# Side-chain changes in a minibinder directed at GILT-like protein 1

The site on GILT-like protein 1 from *Bicyclus anynana* mixes aromatic and aliphatic side chains with polar and charged ones, across helices and an adjoining loop. A binder must cover the nonpolar surface without depriving the neighbouring polar groups of hydrogen bonds. All structures and changes in binding described here are computed, not measured.

Target sequence: FREGAWSLTEVRLRKTKGVDGHTRYPPDRRILLENENFSISRKNTVVLKVLYESLCPASADFFSGQLQPTVEALGTRVKVIMNPYGNAETKHFRGIYKFSCQHGPEECYGNKLHACAIGIIRNNTRAVFYNSCLLKYSRKGEDSSMDFTTALNWCGYKHGVPIRQVWKCAHSRRGANLLQRFGRETHKLNIKYVPYVMLGDSSAMQDQATGNLIAAICQMLHYPPPVCGLNTDIRSSKTYL

Starting design, a helical minibinder of 78 residues: DDDDEDDEDEREAARELFEFYEFFAAFLDNAKHFDPDDRELLRAFYYFYKLYKDNGDPFYLYVPASFFRHFLKRLERR

Here is the predicted structure of the unmutated complex.
């Protein structure tokens, strides 16, 4: 079942449809107009939610190996909702939020950086690339490893993000407020591990989503782009799992 | 007040380093023996110096030191 995200895609498609009377839709427009499900279900966007932690090696592997390549290949056909809270805990007293994070206080800071980037970077794809960059360069034990302040600036350079705004957010009450909101959403989902991946509102496909994300999303798209055919060739020659 | 002298010494040192790396950046544009990531780190160093120069915000002057230290660490491993 594909939920929620279809509404945004369908709104964009309806606006395009109304402009000049010419078909800018897929070749089979009459079938689309005759099928009420297609008017609602021009489902060319899959919503992906990923719950993760800023210092989790598996989270970094998922972003670099699956998420970033998928967003690069599929563009607006995937809408990514990032939630950088993970297995943290929040204590709240009189409006002050204090966090305990699985990988220590440095992870709490990194999680706030990710949360602030999500709140500040308006372009969803750029926010994904920026946070993927943060995960890559904050990974411990690598020659390229950086502390989060260095990674924030480096990744901001690489992806053209407002570095000072992200930094100020992460060092202020705004960053804590953003992170605790991600924490509330995380607790509602009662996750057992990170990275935790949902396609639509379903968590049923964890192995497929983490093993071959682009293929999993391609199967959900109503109009898969040509790159989905390339992944089909790879699937037919190799067992996934 | 004591911080003013230390800040000016650090700014002058950073300025001299940027001037050195402007020369070195022109060299790097023509030198294929440097790793692309190392060249990009030097360009990032220069980028933040230009941001400082263009708007006078000392935030951007303190960033390059960490990039330079990181770059030197990578050169030692090569």

The starting design has no reliably predicted bound position. Each candidate carries mutations in the binder and is compared with the parent, the best design up to that point.

Candidate 1. Applied to the starting design, Leu51Ile/Phe67Leu is predicted to favor binding. A defined complex emerges, with Leu67 on binder helix 3 lying against target Trp154, while Ile51 on helix 2 makes no persistent contact. Leucine may fit beside the indole more easily than a rigid phenyl ring, although either mutation could be responsible. Both are retained.

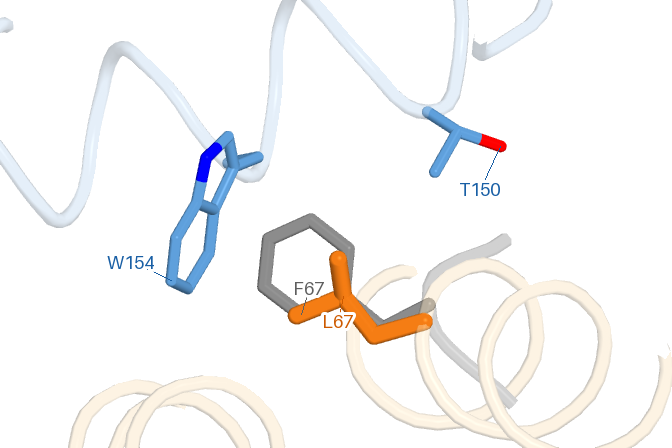
Phe67Leu near target Thr150 and Trp154, with the old binder overlaid on the new pose, the old side chain gray, the new one orange and target residues blue. Only one of the repeated predictions is pictured each time, with dashes for its possible hydrogen bonds; the text follows the consensus of the predictions, so the two can differ.

Candidate 2. The Ala26Met/Tyr47Asp variant's predicted affinity decreases. Tyr47 on binder helix 2 rests against target Leu13 and Tyr157; Asp47 keeps only Tyr157, though it adds a hydrogen bond to it. The binder shifts, losing the hydrogen bond from its Glu40 to target Tyr157 and the packing of its Phe59 and Tyr60. Met26 has no lasting contact, so a small carboxylate probably substitutes poorly for the ring. The parent is kept.

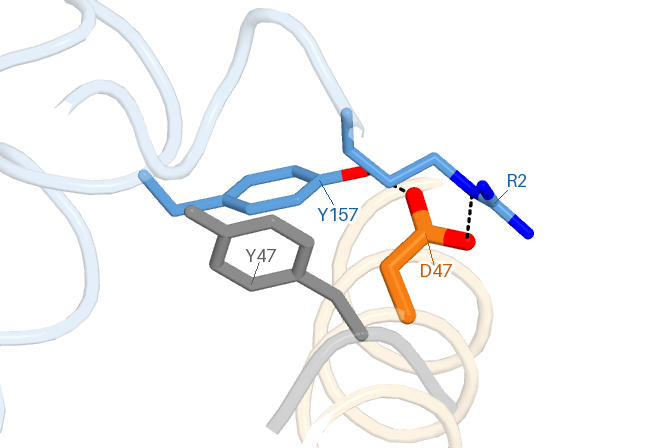
Tyr47Asp near target Arg2 and Tyr157, with the old binder overlaid on the new pose.

Candidate 3. Modelling Asp54Arg/Ser66Asn suggests better binding. Ser66 on binder helix 3 hydrogen-bonds to target Asn153. In an adjusted pose, Asn66 keeps that bond and also bonds to and packs against target Thr150, plausibly because its longer amide can both donate and accept. Arg54 forms no stable contact, but the charge reversal may contribute. This becomes the parent.

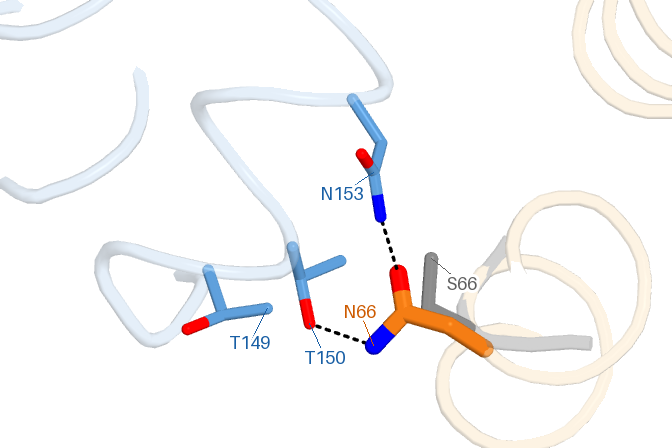
Ser66Asn with target Thr149, Thr150 and Asn153.

Candidate 4. In the parent, Leu42Ile/Arg43Gln is predicted to be about binding-neutral. On binder helix 2, position 42 stays out of the interface, and Gln43 hydrogen-bonds to target Tyr157, against which Arg43 packed. As the pose moves, binder Glu40 trades its own bond to Tyr157 for a salt bridge with target Lys158. These exchanges appear to cancel, and neither mutation is adopted.

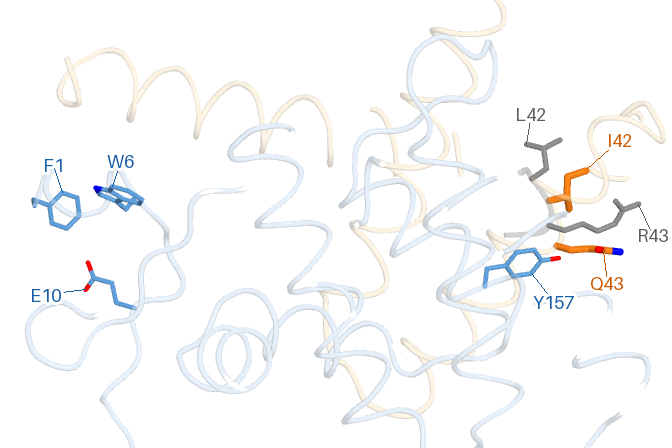
Leu42Ile/Arg43Gln with target Phe1, Trp6, Glu10 and Tyr157.

Candidate 5. The computed affinity of the Leu28Ile/Tyr47Lys variant falls. Position 28 on binder helix 1 does not engage the target. Lys47 still lies against target Tyr157, but the binder moves, its Tyr60 leaving target Ile163 and Arg164, and its Val63 leaving Ile163. A flexible chain may brace the interface less well than a flat ring. The parent stands.

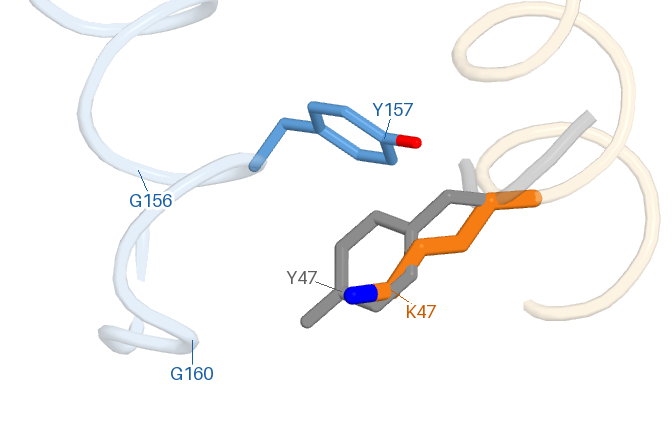
Tyr47Lys with target Gly156, Tyr157 and Gly160.

Candidate 6. Scoring Lys50Leu/His70Phe suggests improved binding. His70 on binder helix 3 touches target Met146 and Thr150, and Phe70 extends this coverage to Ser144 and Ser145 in the target loop. A larger, nonpolar ring should suit the methionine, although Leu50, without a steady contact, may also help. In the shifted pose, binder Val63 exchanges packing on target Asn153 and Ile163 for a backbone hydrogen bond to Asn153, and binder Asn66 loses its bond to Thr150. Both mutations are carried forward.

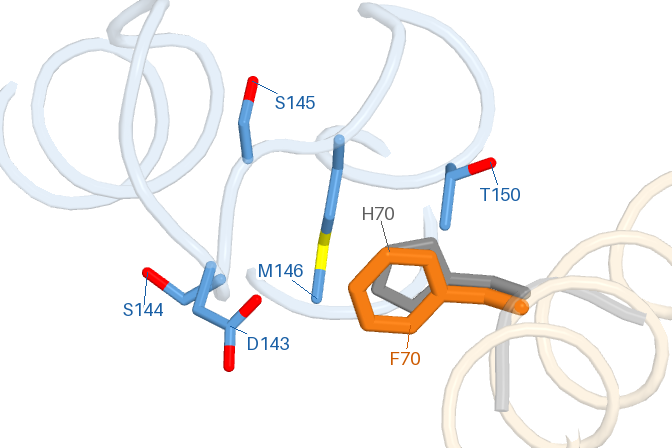
His70Phe with target Asp143, Ser144, Ser145, Met146 and Thr150.

Candidate 7. Introducing Phe59Tyr/Phe70Tyr is expected to disfavor binding strongly. Each mutation adds a hydroxyl on binder helix 3. Tyr59 keeps its packing on target Ile163, Arg164 and Trp167 and gains a hydrogen bond to Asn153, whereas Tyr70 loses target Ser145 and Thr150. The pose changes, and binder Val63 and Leu67 lose their respective backbone bond and packing with Asn153. Either hydroxyl could unseat the helix, and both are discarded.

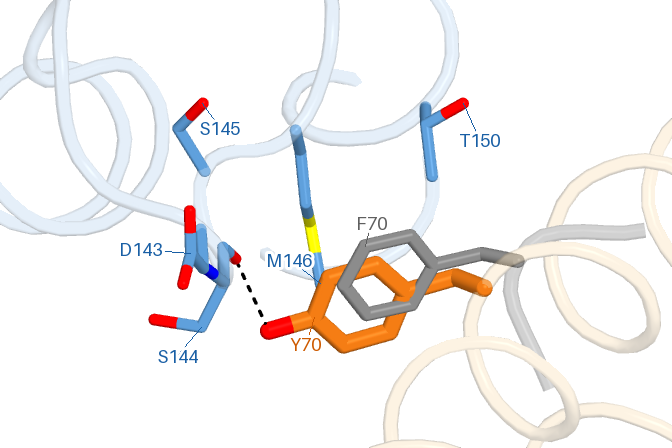
Phe70Tyr with target Asp143, Ser144, Ser145, Met146 and Thr150.

Candidate 8. The Arg15Glu/Tyr47Leu variant's predicted affinity drops sharply. No dependable complex is obtained. In the parent, Arg15 on binder helix 1 makes no regular contact, while Tyr47 packs against target Tyr157. Loss of that ring is the more direct explanation, though the charge reversal cannot be excluded. The parent is unchanged.

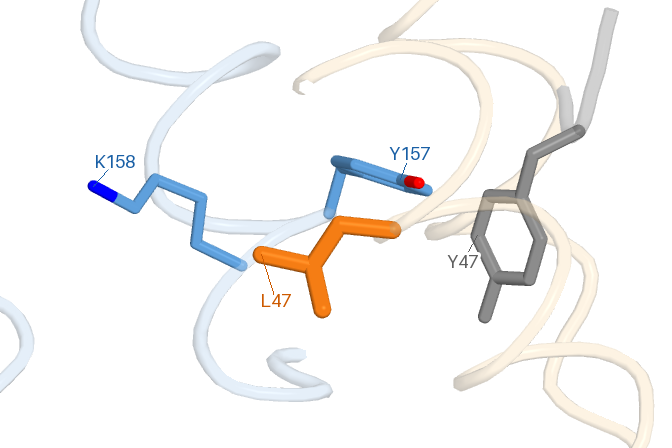
Tyr47Leu, overlaid on the parent's pose, with target Tyr157 and Lys158.

Candidate 9. Modelling Ala13Ile/Tyr47Leu suggests much poorer binding. The binder again lacks a well-defined position, and its Ala13 is outside the parent's interface. Because this candidate and the previous one share Tyr47Leu, hydrophobicity alone seems insufficient beside target Tyr157. The pair is dropped.

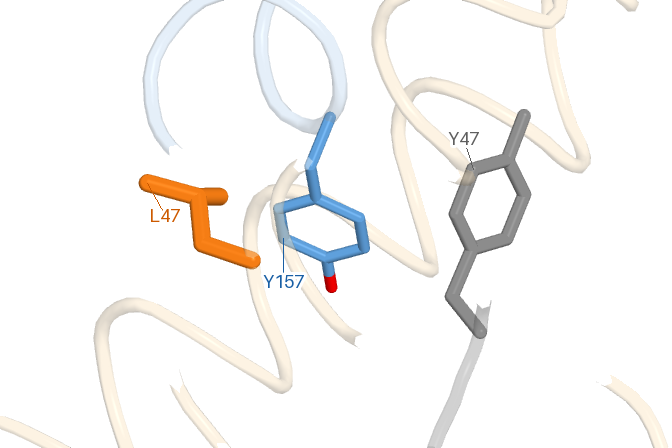
Tyr47Leu, overlaid on the parent's pose, with target Tyr157.

Candidate 10. Applied to the parent, Phe48Trp/Phe70Asp is predicted to disfavor binding greatly. The pose becomes uncertain. Phe48 on binder helix 2 normally lies against target Asn153, Tyr157 and Ile163, where an indole may be too bulky. Asp70 replaces the ring covering target Met146 with a small charged group. The two effects cannot be separated, and neither mutation is kept.

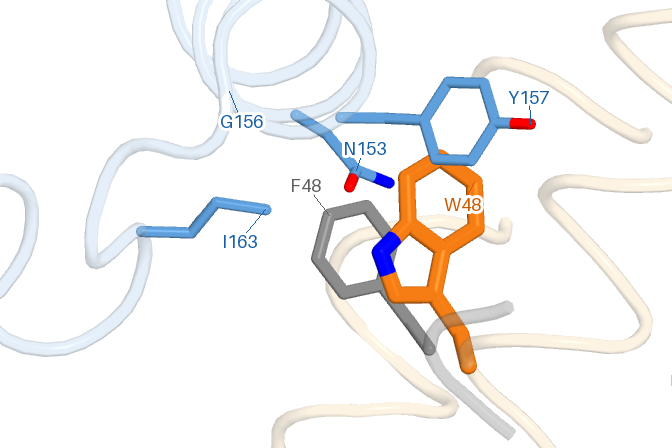
Phe48Trp with target Asn153, Gly156, Tyr157 and Ile163.

Candidate 11. The expected affinity of the Asp6Ser/Leu41Gln variant decreases markedly. The model finds no convincing bound arrangement. Binder Asp6 has no consistent target partner, but Leu41 on helix 2 packs against target Trp154, where a polar amide is probably costly to bury. The parent is retained.

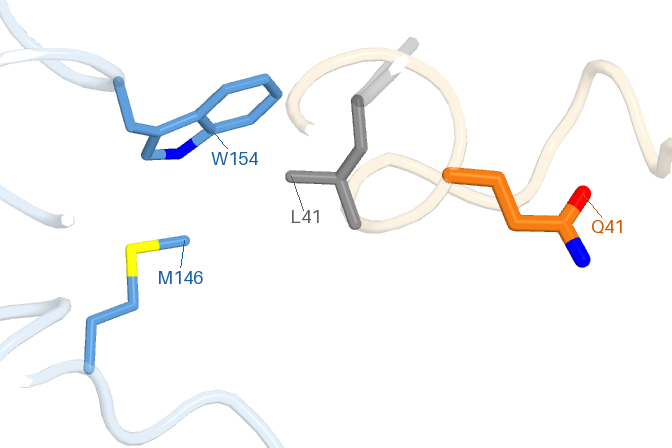
Leu41Gln, overlaid on the parent's pose, with target Met146 and Trp154.

Candidate 12. Scoring Val63Ile/Leu67Ser suggests far weaker binding. No credible pose remains. On helix 3 of the parent, Val63 contacts target Trp167 and bonds to Asn153 through its backbone, while Leu67 covers Asn153 and Trp154. Serine would remove that nonpolar cover, and isoleucine may add crowding. Both are set aside.

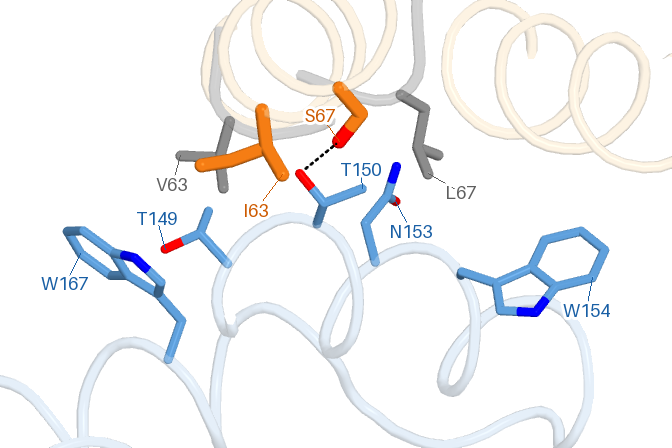
Val63Ile/Leu67Ser with target Thr149, Thr150, Asn153, Trp154 and Trp167.

Candidate 13. In the parent, Asp9Glu/Pro64Ala is predicted to favor binding. Neither new residue steadily touches the target, although Pro64 did contact target Asn153. The binder resettles: its Val63 regains packing on Asn153 and Ile163, and its Asn66 the bond to Thr150, while its Phe48 leaves Asn153 and its Asp57 and Tyr60 stop packing on Arg164. These trades do not clearly explain the gain, but replacing proline may let helix 3 form more regularly. This becomes the parent.

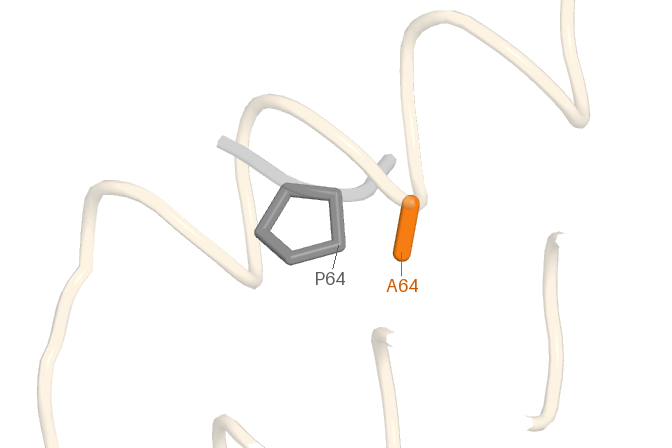
Pro64Ala, with the old binder overlaid on the new pose and no target residue near enough to be drawn.

Candidate 14. The Arg54Trp/Phe70Met variant's computed affinity falls steeply. Binder Trp54 reaches target Thr16, a contact that arginine lacked, and the pose shifts. Met70 keeps target Ser144 and Met146 but loses Ser145 and Thr150, as Tyr70 did. The phenyl shape may be needed to span loop and helix, though Trp54 could also displace the binder. Neither is adopted.

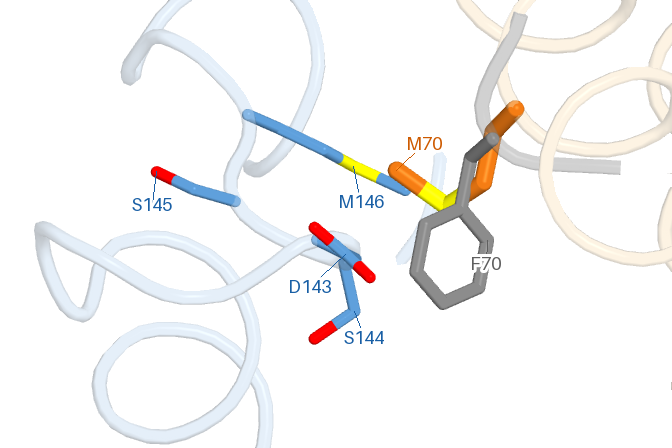
Phe70Met near target Asp143, Ser144, Ser145 and Met146, with the old binder overlaid on the new pose.

Candidate 15. Modelling Asp37Met/Phe48Tyr suggests stronger binding. On binder helix 2, Asp37 has no stable partner, whereas Met37 packs against target Tyr137, Ser144 and Trp154, its flexible nonpolar chain apparently suiting the aromatic surface. Tyr48 preserves the phenylalanine's contacts with target Tyr157 and Ile163 and adds a hydrogen bond to the Tyr157 backbone. Binder Arg74 also gains a salt bridge with target Asp143. Either mutation may contribute, and both are carried forward.

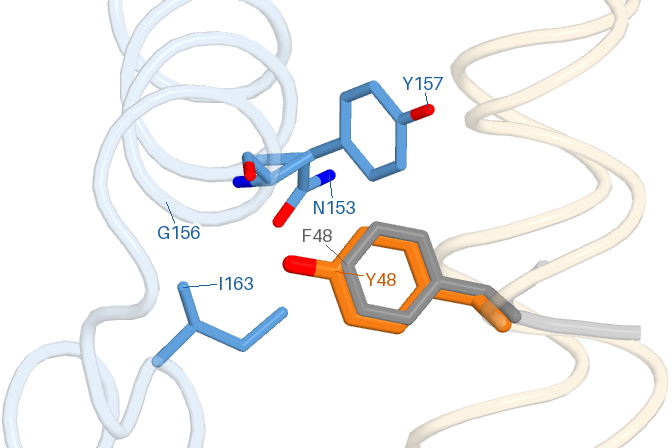
Phe48Tyr with target Asn153, Gly156, Tyr157 and Ile163.

Candidate 16. Introducing Tyr48Glu/Leu67Ala is expected to disfavor binding severely. Binder Glu48 touches only target Asn153, forfeiting the ring's packing and backbone bond. Ala67 loses target Trp154 and merely grazes Thr150 and Asn153, and binder Asn66 loses its hydrogen bonds to both. The mutations presumably remove too much nonpolar surface, and the parent is kept.

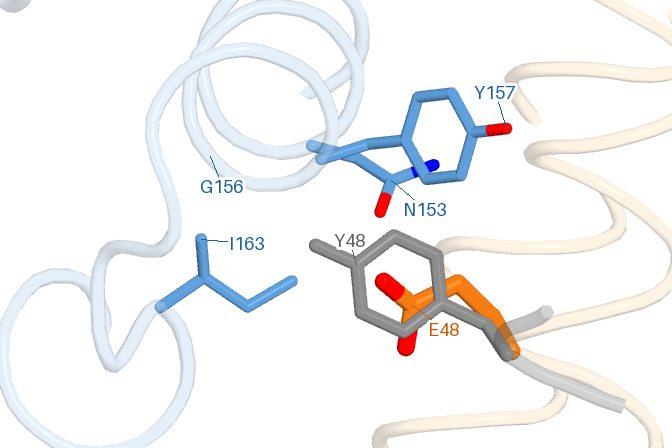
Tyr48Glu with target Asn153, Gly156, Tyr157 and Ile163.

The best design overall is candidate 15, which has a confidently modelled interface and is predicted to bind far better than the starting design.

Final sequence: DDDDEDDEEEREAARELFEFYEFFAAFLDNAKHFDPMDRELLRAFYYYYLIYKRNGDPFYLYVAANLFRFFLKRLERR

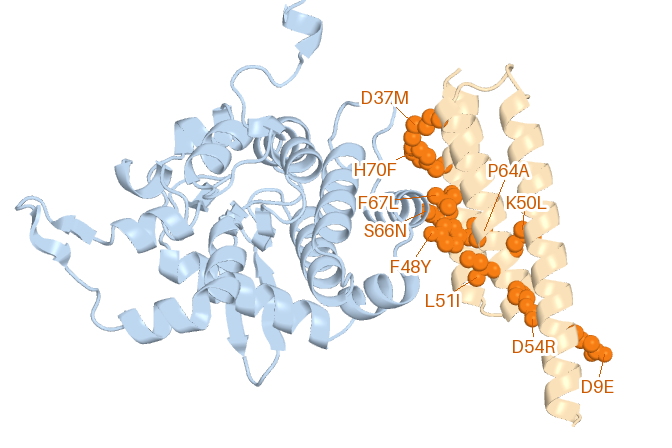
The final complex, with the target pale blue, the binder pale orange and side chains that differ from the start as orange spheres.

The predictions favor a largely nonpolar face built from binder helices 2 and 3, although the mutations come in pairs and individual contributions remain inferred. Target Trp154 is best covered by aliphatic side chains, here binder Met37, Leu41, Ala44 and Leu67. Target Tyr157 favors rings at binder positions 47 and 48, with the Tyr48 hydroxyl bonding to its backbone. Binder Phe59, Tyr60 and Val63 cover the region around target Ile163, and Phe70 spans target Ser144 to Met146 and Thr150.

Polar groups fit where they have partners: binder Asn66 with target Thr150 and Asn153, Glu40 with Tyr157, Asp57 with Arg164, and Arg74 with Asp143. The predictions argue against non-aromatic residues at binder position 47, glutamine at 41, small residues at 67, tryptophan or glutamate at 48, proline at 64, and any of the tested alternatives to phenylalanine at 70. An added hydrogen bond is not expected to be enough if it comes at the cost of packing.